How does a small antibody domain hold a surface that is greasy in one patch and charged all around it? Leucines and prolines invite an apolar side chain, while the acidic and basic groups beside them penalize a misplaced charge. The target is a BMC domain-containing protein from Oscillospiraceae; such domains are best known as shell tiles of bacterial microcompartments. The binder is a nanobody, which reaches the target through three loops, CDR1 to CDR3.

Target sequence: MRKEADRTDVLSAKRTAMVKCTVISRPSQSVVQMLSRKICDRELRERLRLEPPDAVGICQGSVLEMMEAGDIAEKASGVTAGELGGSCPQHITCLAILGSISAVNAAVDAVCTKLENR

Starting nanobody sequence: QVQLQESGGGLVQAGGSLRLSCATSTHLDRFYNIAWFRQAPGKEREFVAVLYASNGRTDYANSVKNRFTISRDNAKNTVYLQMNSLKPEDTAVYYCAAVSPFRDARSPSSYYNWGQGTQVTVSS

The two are predicted to dock like this:
Amino acid sequence: MRKEADRTDVLSAKRTAMVKCTVISRPSQSVVQMLSRKICDRELRERLRLEPPDAVGICQGSVLEMMEAGDIAEKASGVTAGELGGSCPQHITCLAILGSISAVNAAVDAVCTKLENR
Amino acid sequence: QVQLQESGGGLVQAGGSLRLSCATSTHLDRFYNIAWFRQAPGKEREFVAVLYASNGRTDYANSVKNRFTISRDNAKNTVYLQMNSLKPEDTAVYYCAAVSPFRDARSPSSYYNWGQGTQVTVSS
């Protein structure tokens, strides 16, 4: 009773807070500049300097979750994924998902669906 | 600048097969998708198939699905379009093109570099 009372009533809230994702359609010049500085993958940074993506999805979660998210995203549609670097709490990172508007939406939907059902 | 060269077109009877080739002047990294488009006389250039280099995924126009197969020979820097069960309505000039993964691969307006085209004629 004591260990389960009031302490576990937030199970559905835990599900919704595990992985956070957003999609930016036609990202602004400032957002593209941020991405070109934060993406760890050198080739992907160089591609961003040539042209901005039509859309970017950004997902945040554990390193483990973001590795899985990258695989899910790239298998779901014609997108390219890359980790965002920078200072953050241990084991928390972000993943950028780059592509067309429809491809990014499909990839982010797949990531959120698959990771929410864990 | 990447140069693209199509080959393998020709005249074939309905129900027949052809394989088109798209050779590139240089190795394309995982950030270039390769697509086939076609243009019939008096019509706009339309999407046929795409190969996503980064993950090997393929997509097709509904009109060619299950009849056409896009593939790549990594050693030869060549992308192929295998066309089976050809119909007279497949008659067109076929083009290959390279596109950034940041753009819509199905839209001709996403593409900057096109091959010269190869004529496919399907007689009834």

Every structure and outcome here is computed, not measured, so experiments could disagree. Each design below alters the running best, which at first is the starting nanobody. Its F102, in CDR3, lies against the target's greasy patch, and charged and polar side chains work around it.

Could you give me your best estimate of whether N55D/F102Q/Y112G strengthens, weakens or preserves binding to the target? In the running best, N55 (CDR2) hydrogen-bonds to the backbone of the target's E74. F102 packs against target residues L44, R47, L48, E51, P53 and L98, and its backbone pairs with that of D54. Y112, also in CDR3, only grazes E51.

Result: Weakens, by this estimate, and by a large margin. The running best stays. The model cannot place this complex reliably, so there are no new contacts to read. A likely factor is polar Q102 replacing an aromatic ring on an apolar patch, though three changes came together.

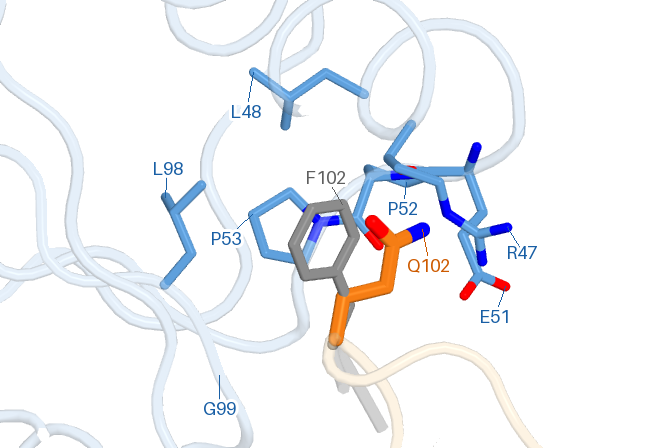
Close-up of F102Q laid onto the earlier design's pose, old side chain gray, new one orange, with target residues R47, L48, E51, P52, P53, L98 and G99 in blue. Only one of the repeated predictions is pictured each time, with dashes for its possible hydrogen bonds; only those that persist from model to model count as bonds in the text.

Is S54M/F102W a neutral change as far as binding goes? S54 (CDR2) lightly touches the target's V79, and F102 fills the greasy patch as before.

Result: No, it's predicted to be detrimental, so the running best stays. M54 now brushes T80. W102 keeps the backbone pairing with D54 and its packing on R47, L48, P53 and L98, and adds G99, but it gives up L44 and E51. Perhaps the larger ring suits this patch less well, although S54M may share the blame.

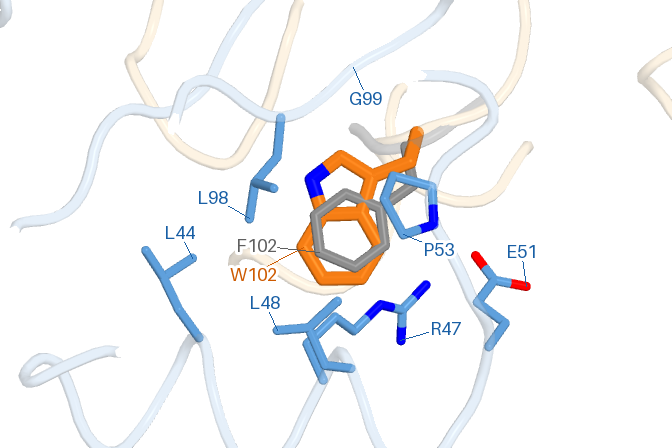
Close-up of F102W with target residues L44, R47, L48, E51, P53, L98 and G99.

Suppose someone swapped in F31R/F102R. Would that be an upgrade for binding? F31 (CDR1) packs on the target's E43, L44 and R47, next to the patch that F102 covers.

Result: No, a large downgrade by prediction; the running best stays. No trustworthy placement emerges. Two aromatic rings have become two positive charges, which probably sit poorly on a surface that is partly apolar and already carries R47. The design cannot say which change costs more.

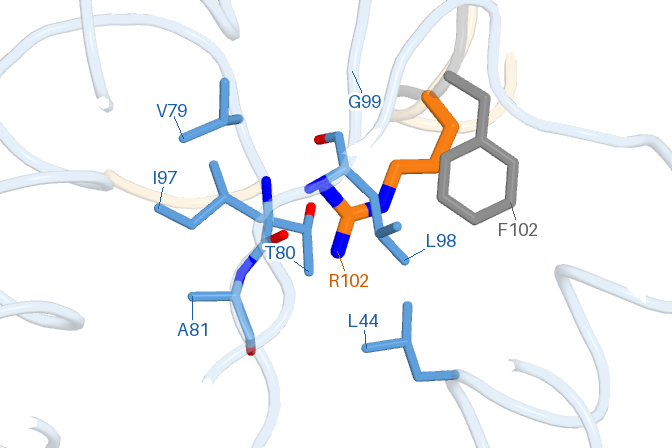
Close-up of F102R laid onto the earlier design's pose, with target residues L44, V79, T80, A81, I97, L98 and G99.

Is binding better after R30Y/Y52N, or not? R30 (CDR1) forms salt bridges with the target's D41 and E43. Y52 (CDR2) packs on G78.

Result: Not. It's much worse, the model predicts, and the running best stays. The new contacts can't be read with confidence. Tyrosine has no positive charge to offer two acids, a plausible reason for the loss, but Y52N changed at the same time.

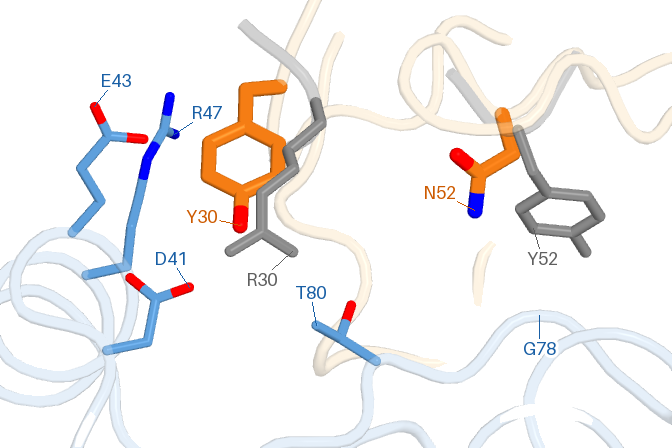
Close-up of R30Y and Y52N with target residues D41, E43, R47, G78 and T80.

Does the Y52F/S100D variant show enhanced affinity over the running best? Y52 rests on the target's G78, while S100 (CDR3) hydrogen-bonds to E51.

Result: No, strongly diminished in the prediction. The running best stays, and again the modelled complex is too uncertain to interpret. D100 would bring a negative charge toward acidic E51, so repulsion is a reasonable suspicion. Y52F, a milder change, is not cleared by this.

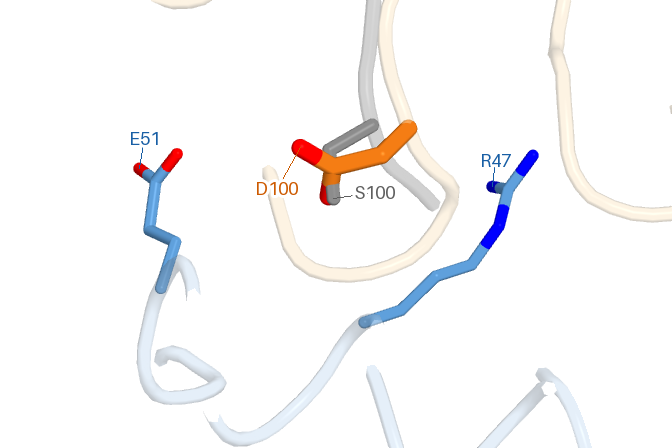
Close-up of S100D with target residues R47 and E51.

Could you estimate whether P101A/R103T strengthens, weakens or preserves binding? Both positions are in CDR3. P101 lightly touches the target's G78, T80, L98, G99 and S100; R103 packs on E51 and forms a salt bridge with it.

Result: Preserves it, by this estimate, so the running best stays. A101 still grazes G78, G99 and S100, and T103 packs on D54 instead. The salt bridge disappears without a predicted penalty, which suggests that it contributes little here or that something else compensates.

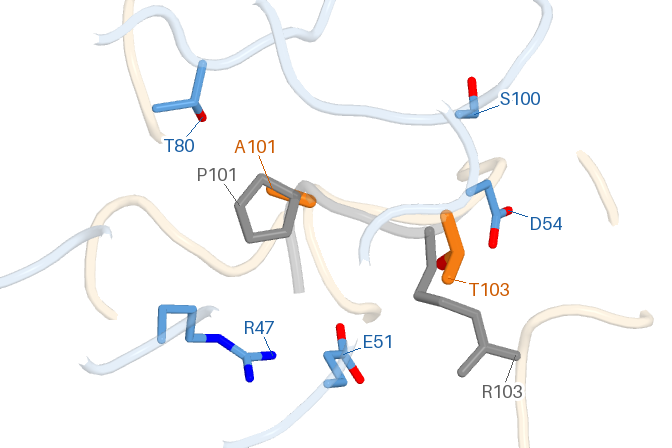
Close-up of R103T and P101A with target residues R47, E51, D54, T80 and S100.

Is R57K/Y112K a neutral change for binding? R57 (CDR2) packs on the target's S77, and Y112 only skims E51.

Result: No, it's beneficial, by prediction, and this design becomes the running best. K57 hydrogen-bonds to the backbone of K75, K112 has no steady contact, and N55 gains a hydrogen bond to the backbone of S77. Lysine keeps the positive charge at 57 while finding a new polar partner, but the benefit can't be assigned to either substitution alone.

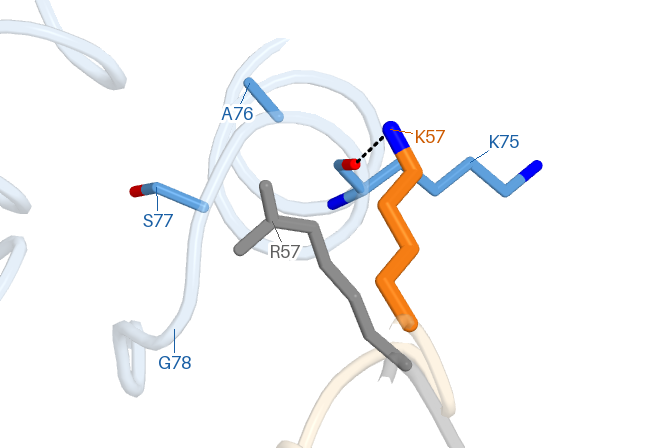
Close-up of R57K with target residues K75, A76, S77 and G78.

Suppose someone swapped in F31S/S54H/R103H. Would binding be upgraded? F31 still packs on the target's E43, L44 and R47. In the running best, S54 hydrogen-bonds to the backbone of V79, and R103 packs on E51 and forms a salt bridge with D54.

Result: No, a predicted downgrade; the running best stays. S31 barely reaches R47, and F102 loses L44. H54 packs on and hydrogen-bonds to T80, while H103 does both with E51 and D54. S100 also gains packing on R47, and P101 on T80. These gains evidently don't make up the difference; losing the apolar ring at 31 is one likely cause.

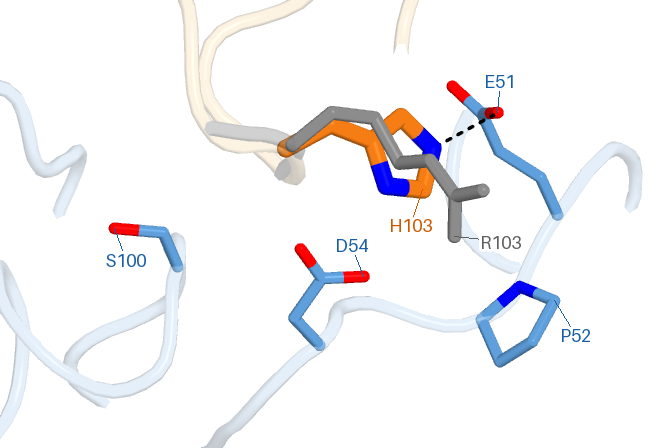
Close-up of R103H with target residues E51, P52, D54 and S100.

Is binding better after Y32R/S100G, or not? Y32 (CDR1) lightly touches the target's R47, and S100 hydrogen-bonds to E51.

Result: Not. It's far worse in the prediction, so the running best stays. The placement is unreliable. R32 would put a positive charge near R47, and G100 has no side chain with which to bond E51; either could hurt, and the design doesn't separate them.

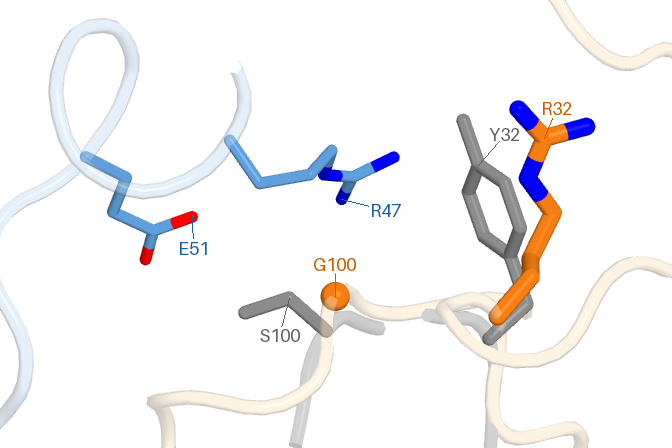
Close-up of Y32R and S100G with target residues R47 and E51.

Does Y52I/P101T/Y111D show enhanced affinity over the running best? Y52 packs on the target's G78, P101 grazes G78, T80, L98, G99 and S100, and Y111 (CDR3) has no steady contact.

Result: Yes, enhanced, by prediction, and this becomes the running best. I52 still packs on G78, T101 keeps the light touches except L98, and D111 remains free of the target. Elsewhere F31 gains packing on T80, S100 a hydrogen bond to R47, and R103 a salt bridge with E51, though R103 no longer packs there and S54 loses its bond to V79. Isoleucine may help by keeping an apolar contact at 52, but the three changes are not isolated.

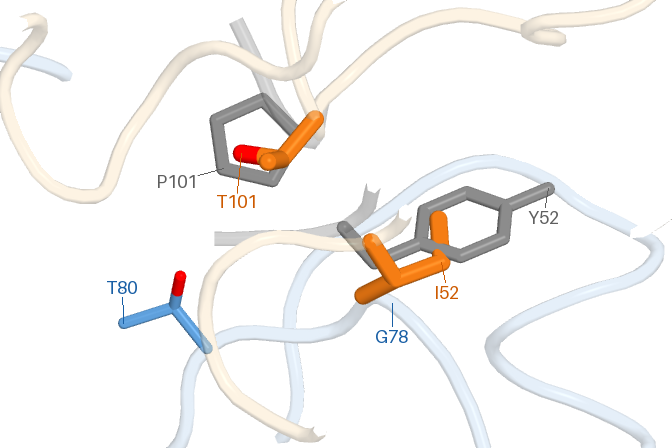
Close-up of P101T and Y52I with target residues G78 and T80.

What is your best estimate for R30Y/N55L/F102V: does it strengthen, weaken or preserve binding? R30 bridges the target's D41 and E43, N55 hydrogen-bonds to the backbones of E74 and S77, and F102 fills the greasy patch.

Result: Weakens, by this estimate, and severely. The running best stays, with no dependable contacts to report. Each change removes something: a charge, a hydrogen-bonding side chain, an aromatic ring. Valine is apolar but smaller than phenylalanine, so it probably covers less of the patch.

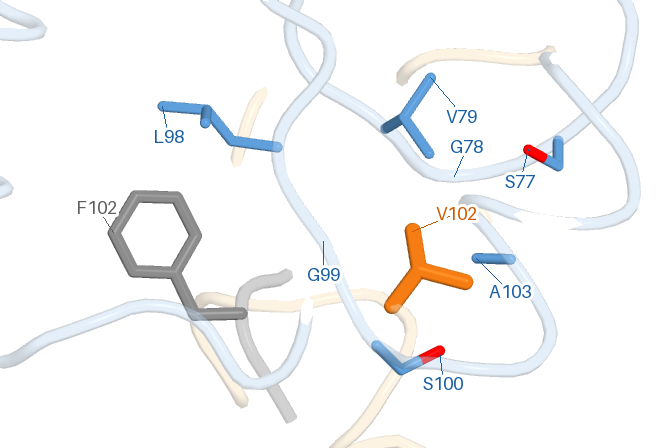
Close-up of F102V laid onto the earlier design's pose, with target residues S77, G78, V79, L98, G99, S100 and A103.

Is S54R/F102R/R103K neutral for binding? S54 now lightly touches the target's E74. F102 holds the greasy patch, and R103 forms salt bridges with E51 and D54, packs on D54 and hydrogen-bonds to the backbone of P52.

Result: No, it's heavily detrimental, the model predicts, and the running best stays. Here the contacts can be read. R54 gains a salt bridge with E74, and R102 gains one with E51, yet R102 loses L44, L48 and L98 and sits near like-charged R47. K103 keeps only the bond to P52, and N55 loses S77. New salt bridges apparently don't repay the lost apolar contact.

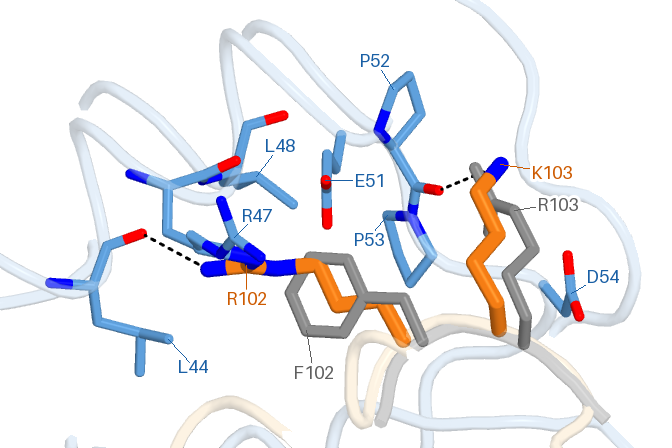
Close-up of F102R and R103K with target residues L44, R47, L48, E51, P52, P53 and D54.

Suppose someone swapped in R30K/S100E/R103Y. Would that be an upgrade? R30 bridges the target's D41 and E43, S100 hydrogen-bonds to R47 and E51, and R103 holds E51, P52 and D54 as just described.

Result: No, a large predicted downgrade. The running best stays, and the complex can't be placed with confidence. E100 would set a second acid near E51, a likely source of repulsion, while Y103 gives up a positive charge beside two acids. The shares remain unknown.

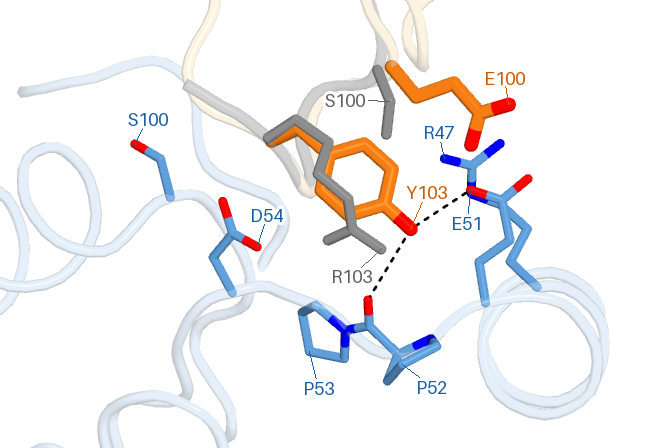
Close-up of R103Y and S100E with target residues R47, E51, P52, P53, D54 and S100.

Is binding better after S109N/K112Y, or not? Both residues are in CDR3, and neither has a steady contact with the target. The second substitution restores the starting residue.

Result: Better, yes, by prediction, and this becomes the running best. N109 and Y112 make no steady contact either, so the contacts don't explain the gain.

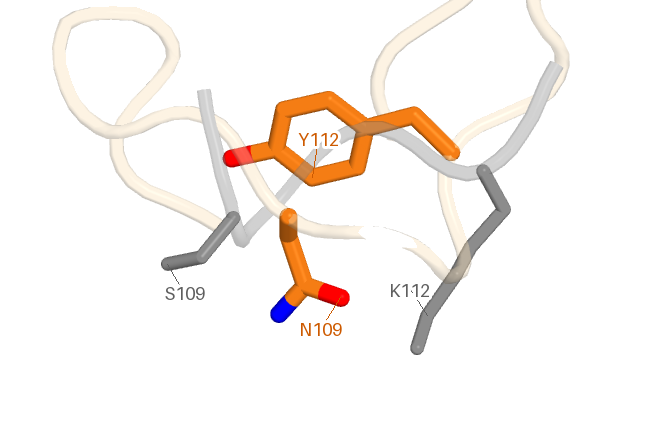
Close-up of S109N and K112Y, with no target residue close enough to be drawn.

Does S54R/S100G show enhanced affinity over the running best? S54 lightly touches the target's E74, and S100 hydrogen-bonds to R47 and E51.

Result: No, diminished, by prediction; the running best stays. R54 packs on E74 and forms a salt bridge with it, but G100 only grazes R47, and F102 loses P52. Giving up the serine's hydrogen bonds probably outweighs the new charge pair.

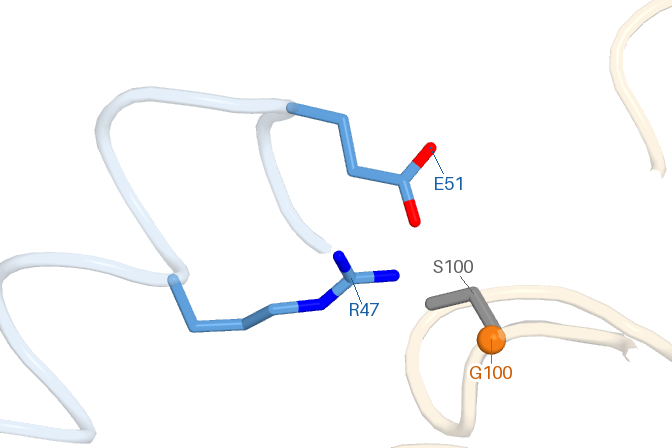
Close-up of S100G with target residues R47 and E51.

The overall best is therefore the design that gained S109N/K112Y. Compared with the start it carries Y52I, R57K, P101T, S109N and Y111D, and its predicted binding is far better.

Final nanobody sequence: QVQLQESGGGLVQAGGSLRLSCATSTHLDRFYNIAWFRQAPGKEREFVAVLIASNGKTDYANSVKNRFTISRDNAKNTVYLQMNSLKPEDTAVYYCAAVSTFRDARSPNSDYNWGQGTQVTVSS

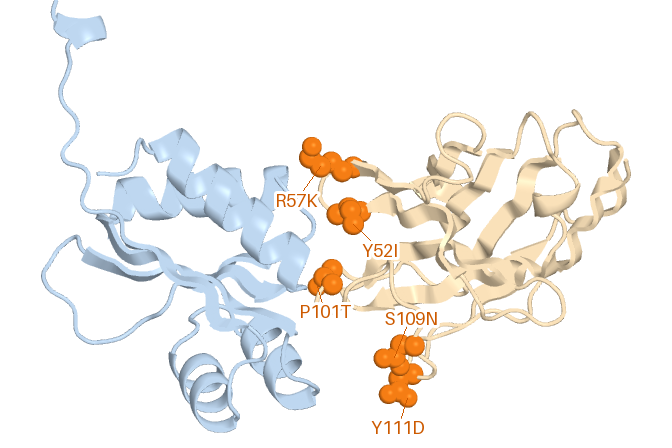
The whole final complex, target pale blue and binder pale orange, with side chains that differ from the start as orange spheres.

What does this target want from a binder? The predictions most consistently favor phenylalanine at 102, against the patch formed by the target's L44, L48, P52, P53 and L98. Designs with glutamine, tryptophan, arginine or valine there all fared worse, though always alongside other changes. An aromatic ring at 31 also looks useful beside L44.

Around that core, the predictions favor small, polar S100 near R47 and E51; designs with an acid or glycine there lost ground. They favor R30 facing D41 and E43, and N55 bonding to the backbones of E74 and S77, though neither was tested alone. R103 suits its acidic neighbors, yet threonine was tolerated in one design, so its value is less certain. K57 and an apolar I52 belong to improved designs, without proof that either drives the gain.

What to avoid is charge on the greasy patch, acids near E51, and the assumption that a new salt bridge pays for lost packing or hydrogen bonds: R54 gained one with E74 in two designs, and both fared worse. The changes at 101, 109 and 111 came with gains that their own contacts don't explain, so they are best kept as part of the whole, not read as rules.